Editing a nanobody against an ArnR1-like protein

The target is an ArnR1-like winged helix-turn-helix domain-containing protein from Methanocorpusculum.

Target sequence: MDNHALRIEILTFYLANSKSRGHANFCQCAHLADKLGVSGIDLDNEVDYLKRKGYLSGSYVYGMKPAEGEYRITDQGREFLERRDGPKDETTTFRRII

Starting nanobody, numbered sequentially along the chain: QWQLVESGGGLVQAGGSLRLSCTASGFTFRILLMGWYRQTAGNEREWVAFILDNGKTVYADSVKGRFTISRDNAKNTVYLQMNSLKPEDTAVYYCAALAESVDDPSDFGRYWGQGTPVTVSS

The two are predicted to dock like this:
């Protein structure tokens, strides 16, 4: 399983949700396991990753799985999706020195 | 009813090139991204590349620098230009779309084409 693809799919879900239901709206994503054909464990791991990176805001209570928490996309998560190829390209900075 | 129709697969020598196409038609859903997966016998489908609605492209490490995904915004068509092909690129390539229903945003999912086989001979 390529974790990078799943991260993008989860963030895309939350971006679409923020546009249709409002930016302050929190929602769960556990149902995405079936919709995306991925294991619940893989989904849980990647949701936890996105929360730790600050791309999702939200929480789950002790005893619940990460994907059962309620989240919304952060400004950092939107910026990640809007970058052409992820983190900033060092090549652009190099050319400006000259 | 919606369709994803792939074309461009075939047999090619190692070091050669192929260009895959995928056209989405009949969707009543909002397409959020399109891309490619590939599958070899006995294995799960492996992600290859995405292009998002805003034009952002993302690639699996195994194809970065060799494959290029692009989109014709007017046609809901994506292309995968595959250069410097290797025998390990041999697979059935599946077009995928991530979409949500305009009427029901909870009807969000990944949609698949039928696949187009690519064989890279050594």
């Amino acid at each position: 399983m390529d974790n990078h693809a799943l991260r993008i799919e989860i963030l895309t879900f939350y971006l679409a949700n923020s546009k249709s239901r409002g930016h302050a709206n929190f929602c769960q994503c556990a149902h995405l396991a079936d919709k995306l054909g991925v294991s619940g464990i893989d989904l849980d791991n990647e949701v936890d990753y996105l929360k730790r990176k600050g791309y999702l805001s939200g929480s789950y209570v002790y005893g619940m799985k990460p994907a059962e928490g309620e989240y919304r996309i952060t400004d950092q998560g939107r910026e990640f999706l809007e970058r052409r190829d992820g983190p900033k390209d060092e090549t652009t900075t190099f050319r400006r020195i000259i | 009813q919606w369709q994803l129709v792939e074309s461009g697969g075939g047999l090619v020598q190692a070091g050669g090139s192929l260009r895959l196409s995928c056209t989405a038609s009949g969707f009543t859903f909002r397409i959020l991204l399109m891309g490619w997966y590939r599958q070899t016998a006995g294995n799960e489908r492996e992600w290859v590349a995405f292009i998002l609605d805003n034009g952002k492209t993302v690639y699996a490490d195994s194809v970065k620098g060799r494959f290029t995904i692009s989109r014709d915004n007017a046609k809901n068509t994506v292309y995968l230009q595959m250069n410097s092909l290797k025998p390990e690129d041999t697979a059935v390539y599946y077009c995928a779309a991530l979409a949500e229903s305009v009427d029901d945003p909870s009807d969000f999912g990944r949609y698949w084409g039928q696949g187009t086989p690519v064989t890279v001979s050594s």

All structures and effects on binding here are computed estimates, untested by experiment.

Would Arg30Ala/Asp107Asn hurt the binder's grip on the target? Yes, predicted binding is far weaker than for the starting design, which remains the incumbent, the best design so far. The binder's Arg30, in CDR1, sits near the like-charged target Lys19, while Asp107, in CDR3, forms a salt bridge with target Lys35. The variant cannot be placed reliably on the target. Losing the bridge may outweigh any relief from repulsion, but the two effects cannot be separated.

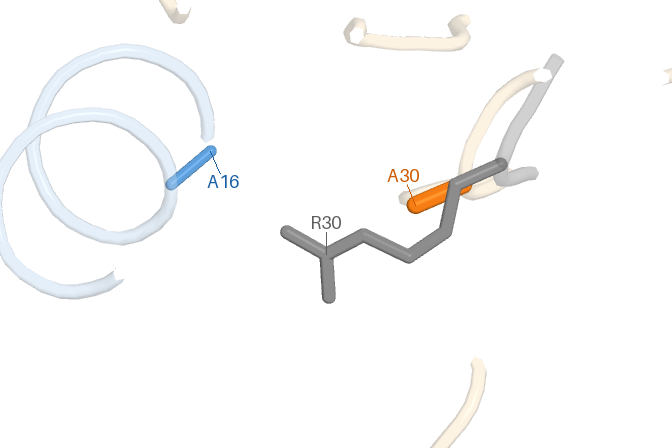
Arg30Ala near target Ala16, with the old side chain gray, the new one orange and the target's residues blue. Throughout, dashed lines are the polar contacts of just the one model drawn; the description keeps to bonds found in a majority of the models.

If we swap in Lys56Ile/Phe108Leu, does the binder hold on any differently? Yes, it is predicted to lose much of its hold. In the incumbent, Lys56 in CDR2 hydrogen-bonds to the backbone of target Phe80 and rests against Leu81, and Phe108 in CDR3 covers target Phe13 and Leu32. No dependable complex emerges for the variant. Isoleucine's side chain cannot donate a hydrogen bond and leucine is smaller than phenylalanine, so either edit could be responsible.

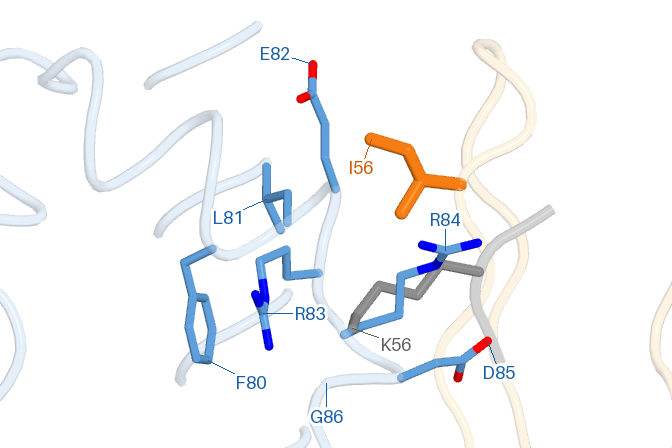
Lys56Ile beside the target stretch from Phe80 to Gly86.

Does Glu100Val/Pro105Val reduce how well the binder holds the target? No, the predicted hold becomes firmer, and this variant is the new incumbent. Both edits lie in CDR3. Glu100 only grazes target Ala16, and Val100 makes no lasting contact. Pro105 leans on target Ser20, whereas Val105 meets Ala16, Asn17 and Arg21. Valine may fit this helical surface better, though removing the charge at position 100 could also contribute.

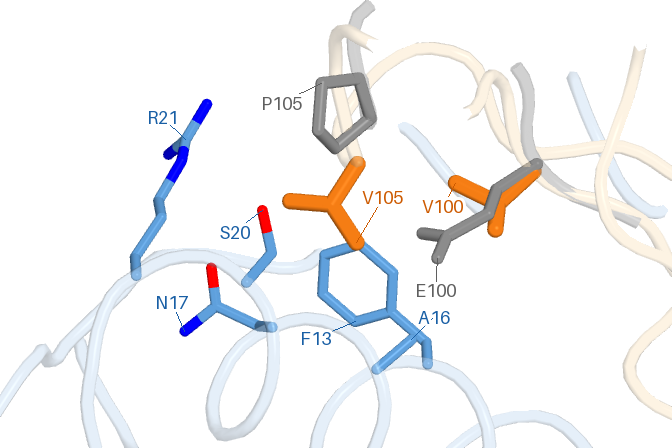
Glu100Val/Pro105Val with target Phe13, Ala16, Asn17, Ser20 and Arg21.

Which better describes Gly109Asp, a stronger binder than the incumbent or a weaker one? Neither, as it is predicted to bind about equally, and the edit is not kept. Glycine and aspartate at this CDR3 position both merely brush target Lys35, so the added charge yields no salt bridge. Nearby, the binder's Val105 trades contact with target Arg21 for Phe13.

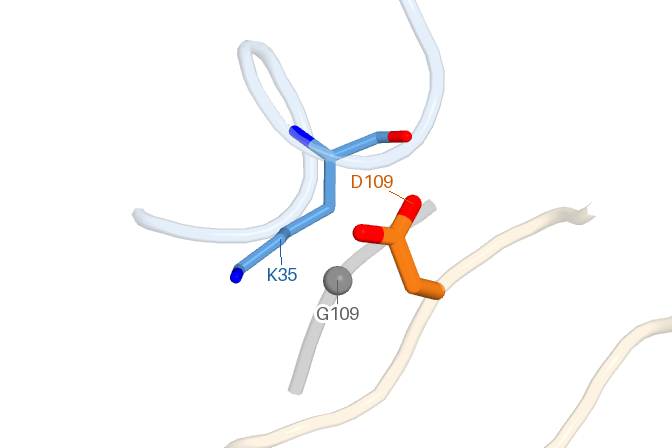
Gly109Asp beside target Lys35.

Would Arg110Glu hurt the binder's grip? Yes, it is expected to weaken binding greatly. Arg110 in CDR3 forms a salt bridge with target Glu9, lies against target Leu36 and hydrogen-bonds to that leucine's backbone. The variant finds no convincing position on the target. A likely reason is that glutamate turns the attraction to Glu9 into repulsion and cannot donate the hydrogen bond.

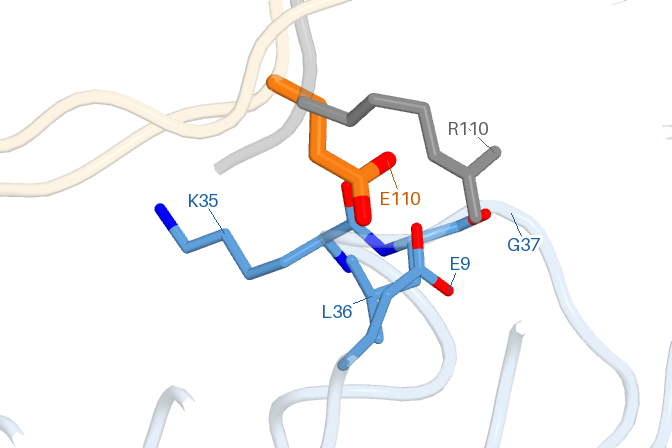
Arg110Glu with target Glu9, Lys35, Leu36 and Gly37.

With Leu33Asp/Arg110Lys swapped in, does the hold change? Yes, the computed hold is far poorer, and the binding arrangement becomes uncertain. Leu33 in CDR1 lightly touches target Ile8 and Thr12, a largely nonpolar spot where aspartate may be costly to bury. Lysine keeps the positive charge that Arg110 offers target Glu9, but has a shorter reach. This step alone cannot assign the loss to either edit.

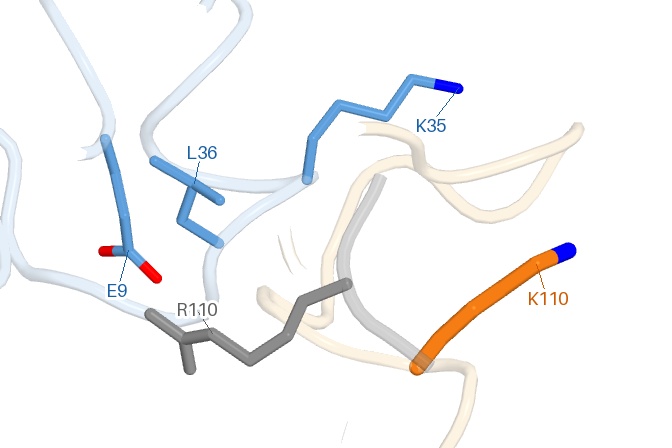
Arg110Lys with target Glu9, Lys35 and Leu36.

Does Lys56Arg/Tyr59Lys, in CDR2, reduce the binder's hold? No, the predicted hold is essentially unaffected, and the incumbent stays. Its Lys56 contacts target Leu81 and now bonds to the backbone of Arg83. Arg56 hydrogen-bonds to the backbones of target Phe80, Leu81 and Arg83, but also lies against the positively charged Arg83. Lys59 skims target Asp85, where Tyr59 has no steady partner. The binder's Asn54 loses its bond to the Leu81 backbone, so gains and losses plausibly cancel.

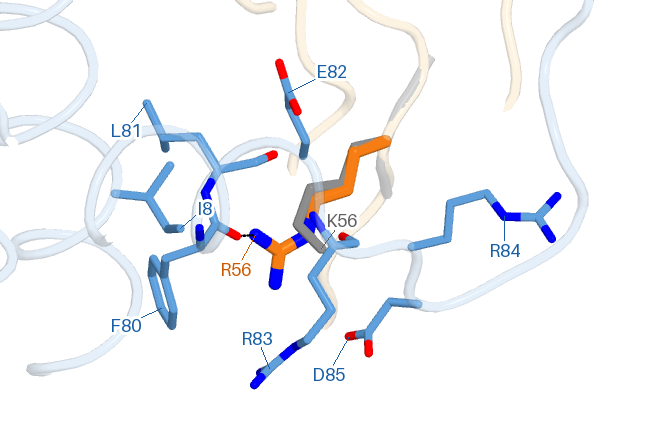
Lys56Arg with target Ile8 and the stretch from Phe80 to Asp85.

Is Leu33Ile/Phe50Arg a stronger binder than the incumbent, or a weaker one? A much weaker one, by prediction, with no trustworthy placement. Leu33 has only slight contact with target Ile8 and Thr12, but Phe50 in CDR2 lies across target Ala5, Ile8 and Glu9. Although arginine might seem a partner for Glu9, it probably covers the alanine and isoleucine poorly. The changed branching at position 33 may matter too.

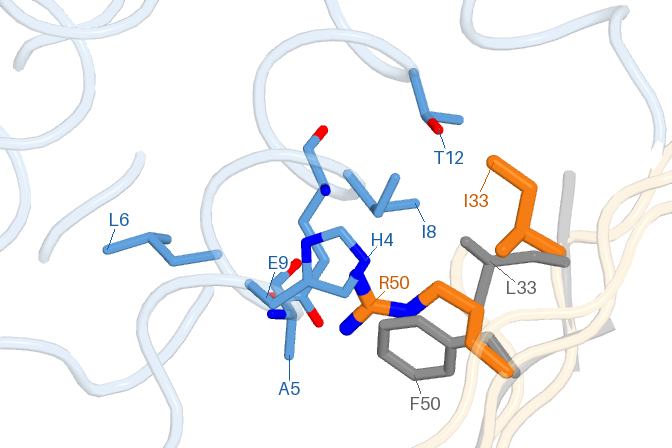
Leu33Ile/Phe50Arg with target His4, Ala5, Ile8, Glu9 and Thr12.

Would Leu98Arg loosen the grip on the target? Yes, modeled binding falls sharply. Leu98 in CDR3 nestles against target Glu9 and Thr12, and the arginine variant settles into no clear complex. Glu9 already interacts with the binder's Arg110 and, in the starting design, framework Tyr37, so another long, charged side chain may simply crowd it.

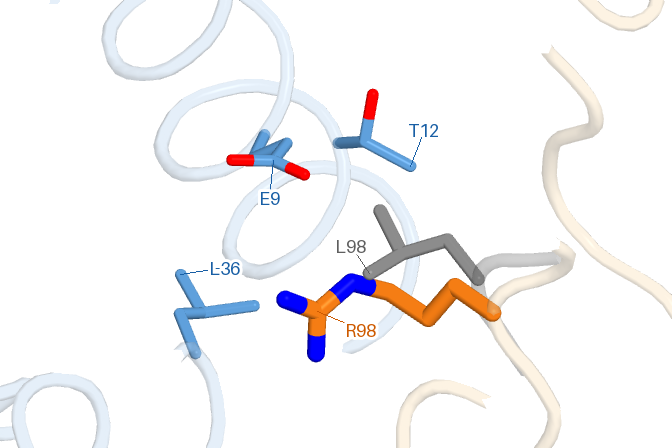
Leu98Arg with target Glu9, Thr12 and Leu36.

If we put Leu32Met into the binder's CDR1, does it hold on any differently? Yes, its predicted hold is far weaker. The leucine sits against target Thr12 and Ala16, while the variant's contacts cannot be established. Methionine is also hydrophobic, so the contacts do not explain a loss this large, although leucine's branched shape may be important.

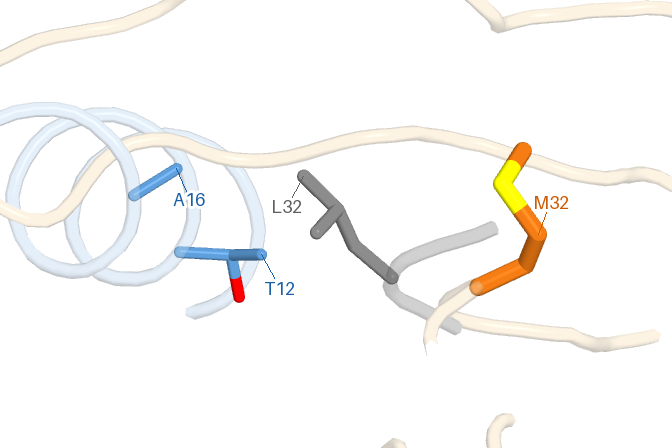
The binder's Leu32Met with target Thr12 and Ala16.

Does Phe108Lys reduce how well the binder holds on? Yes, the predicted hold is greatly reduced. The incumbent's Phe108 occupies a hydrophobic patch formed by target Phe13, Leu32 and Leu36. With lysine there, the binder has no well-defined position, probably because the patch offers nothing to compensate for taking a charge out of water.

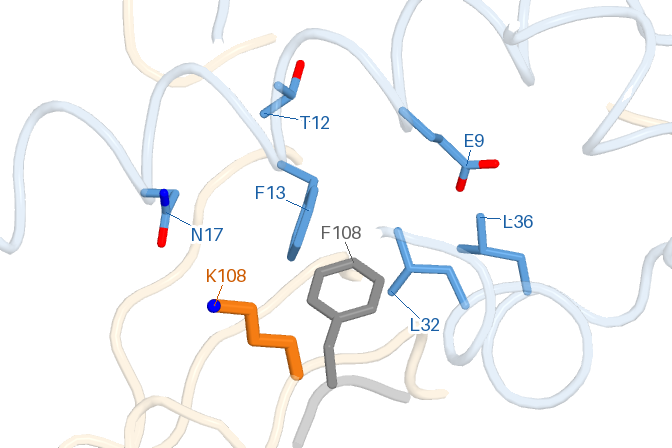
Phe108Lys with target residues including Phe13, Leu32 and Leu36.

Which better describes Phe50Arg/Phe108His, stronger or weaker than the incumbent? Far weaker, according to the prediction, and without a reliable bound structure. The edits remove Phe50 from target Ala5, Ile8 and Glu9, and Phe108 from target Phe13, Leu32 and Leu36. Histidine keeps a ring, but a smaller and more polar one. Both edits plausibly give up hydrophobic contact, in unknown shares.

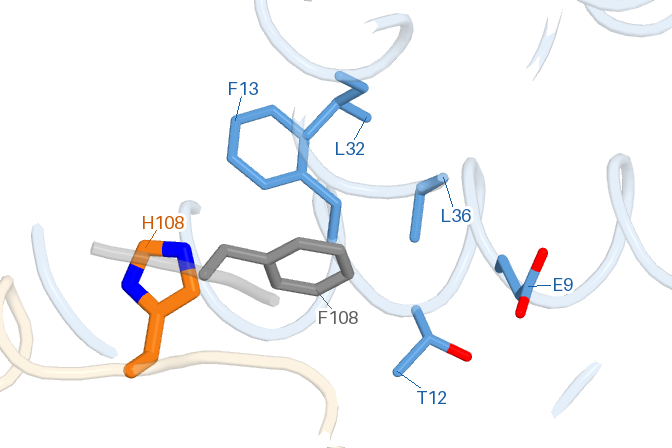
Phe108His with target Glu9, Thr12, Phe13, Leu32 and Leu36.

Would Asp53Asn/Phe108Leu hurt the grip? Yes, expected binding is much weaker, and the variant's placement is unresolved. Asp53 in CDR2 has no consistent target contact in the incumbent, so suspicion falls on Leu108, which may underfill the patch of target Phe13, Leu32 and Leu36. The earlier variant with Phe108Leu also fares badly, but neither step tests that edit alone.

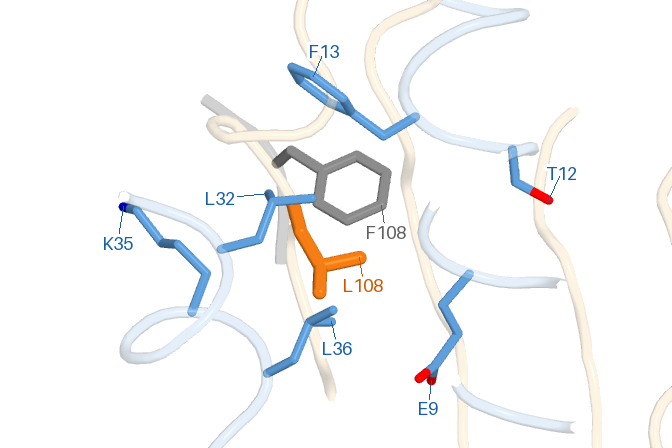
Phe108Leu with target residues including Phe13, Leu32, Lys35 and Leu36.

If we swap in Leu52Asn, is the hold any different? Yes, the binder is predicted to hold on far less well. Leu52 in CDR2 makes a hydrophobic contact with target Ile8, and no credible complex is found without it. Asparagine is similar in size but polar, which suggests that nonpolar character matters here.

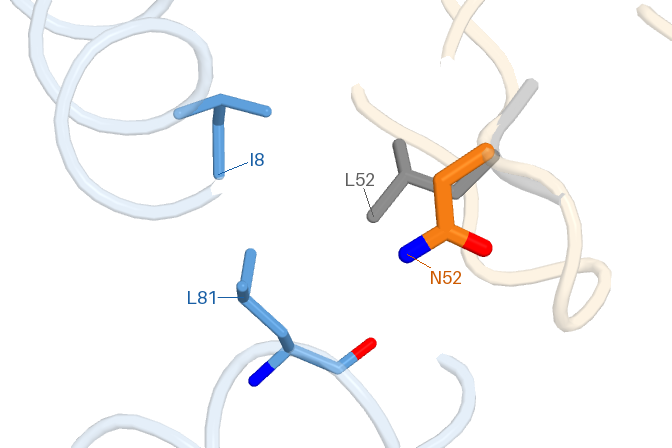
Leu52Asn with target Ile8 and Leu81.

Does Val58Phe lessen the binder's hold? No, the predicted hold becomes much firmer, and the edit joins Glu100Val/Pro105Val in the incumbent. Val58 in CDR2 reaches only target Ile8, whereas Phe58 also extends to Phe80 and Leu81. The larger ring appears to fill a hydrophobic space between target helices. Elsewhere, the binder's framework Trp47 gains contact with target Ile8, and its Asp107 regains the salt bridge with target Lys35.

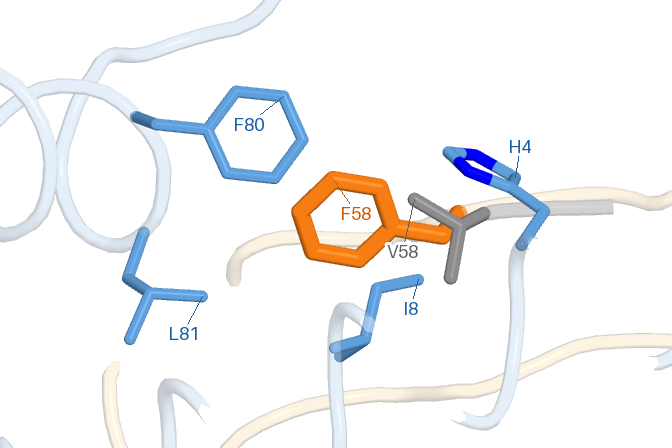
Val58Phe with target His4, Ile8, Phe80 and Leu81.

Is Phe108Met/Arg110Lys stronger or weaker than this incumbent? It is predicted to be stronger, and both edits are carried forward. Met108 keeps the contacts with target Phe13, Leu32 and Leu36, so a flexible hydrophobic chain can apparently replace the ring. Lys110 retains the salt bridge with target Glu9 and the contact with Leu36, without arginine's backbone hydrogen bond. The binder's Ile31 newly meets target Ile97, and its Ser106 meets target Phe13. Neither edit can take sole credit. Tolerance of lysine here points toward Leu33Asp in the earlier loss, though the surrounding sequence differs.

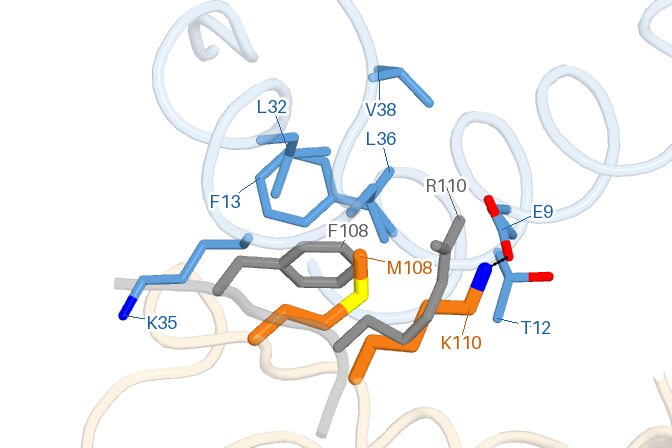
Phe108Met/Arg110Lys with target residues including Glu9, Phe13, Leu32 and Leu36.

Would Arg30Thr/Leu98Trp hurt the binder's grip? Yes, it weakens predicted binding, and the incumbent stands. Thr30 gives up Arg30's faint touch on target Ala16. Leu98 rests against target Glu9, while Trp98 also hydrogen-bonds to it and reaches target Leu36. However, the binder shifts. Its Lys56 gains a bond to the target's Arg83 backbone, but its Ile31, Arg71 and Met108 lose contact with target Ile97, Phe94 and Leu36, respectively. Tryptophan's bulk may win local contacts at the expense of the wider fit, though it is not tested alone.

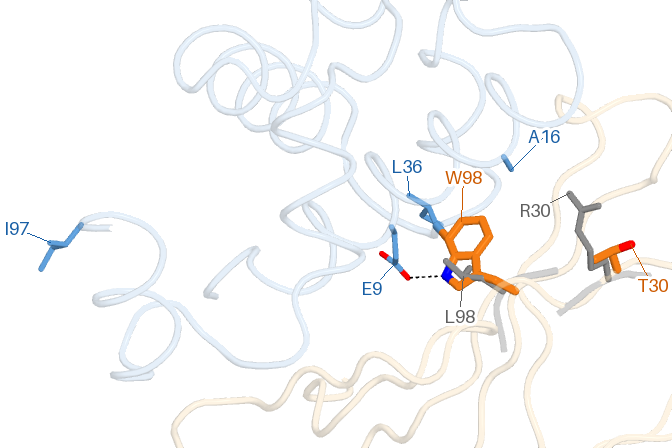
Arg30Thr/Leu98Trp with target Glu9, Ala16, Leu36 and Ile97.

With Lys110Ile in place, does the binder hold on differently? Yes, its modeled hold drops steeply, and its position becomes doubtful. Isoleucine might preserve lysine's nonpolar contact with target Leu36, but cannot form the salt bridge with Glu9. Together with Arg110Glu, this suggests that position 110 needs a positive charge.

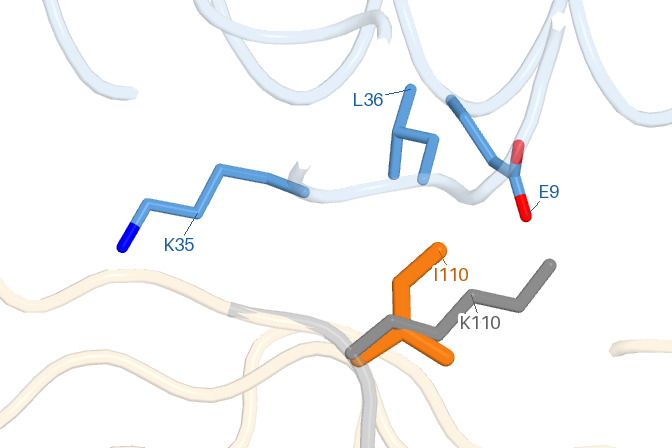
Lys110Ile with target Glu9, Lys35 and Leu36.

Does Phe27Met reduce the hold on the target? No, the predicted hold is about the same, and the edit is not adopted. Phe27 in CDR1 just grazes target Ile97 and Ile98, and Met27 grazes only Ile98. The binder's Val105 and Ser106 lose contact with target Ser20 and Phe13, respectively, at no evident cost. Position 27 seems peripheral enough to accept either side chain.

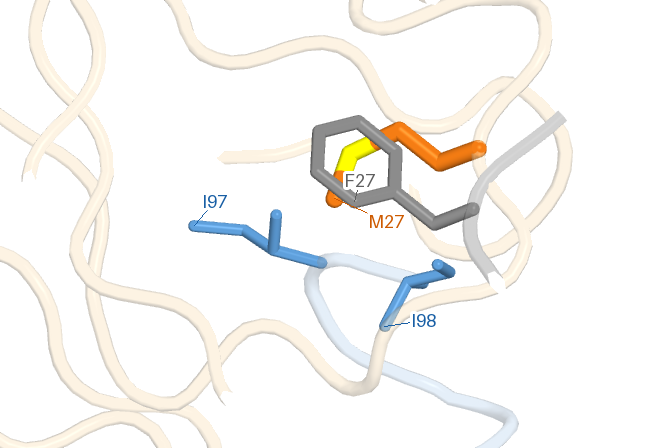
Phe27Met with target Ile97 and Ile98.

The best design overall carries Val58Phe/Glu100Val/Pro105Val/Phe108Met/Arg110Lys. It is predicted to bind far better than the starting nanobody, through a confidently modeled interface.

Final sequence: QWQLVESGGGLVQAGGSLRLSCTASGFTFRILLMGWYRQTAGNEREWVAFILDNGKTFYADSVKGRFTISRDNAKNTVYLQMNSLKPEDTAVYYCAALAVSVDDVSDMGKYWGQGTPVTVSS

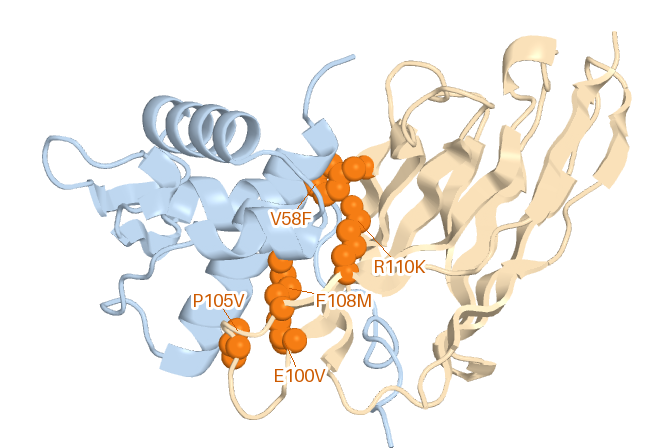
The whole final complex, with the target pale blue, the binder pale orange and the side chains that differ from the start as orange spheres.

The predictions favor a binder that covers the target's helices with well-fitting hydrophobic side chains. Around target Ala5, Ile8, Phe80 and Leu81, that means the binder's Trp47, Phe50, Leu52 and Phe58, with the ring at 58 giving the clearest gain from a single edit. The patch of target Phe13, Leu32 and Leu36 suits methionine or phenylalanine at binder position 108. Leucine is favored at binder positions 32, 33 and 98, along target Glu9, Thr12 and Ala16, and valines at 100 and 105 are favored as a pair. The best-supported polar requirement is lysine or arginine at 110 to pair with target Glu9, which also accepts a hydrogen bond from the binder's Tyr37.

The predictions argue against removing that positive charge, placing polar or charged side chains at the hydrophobic positions, or adding bulk at 98. Even a conservative edit at binder position 32 is costly, while the extra charges tried at 59 and 109, on the edge of the interface, bring no evident gain in predicted binding.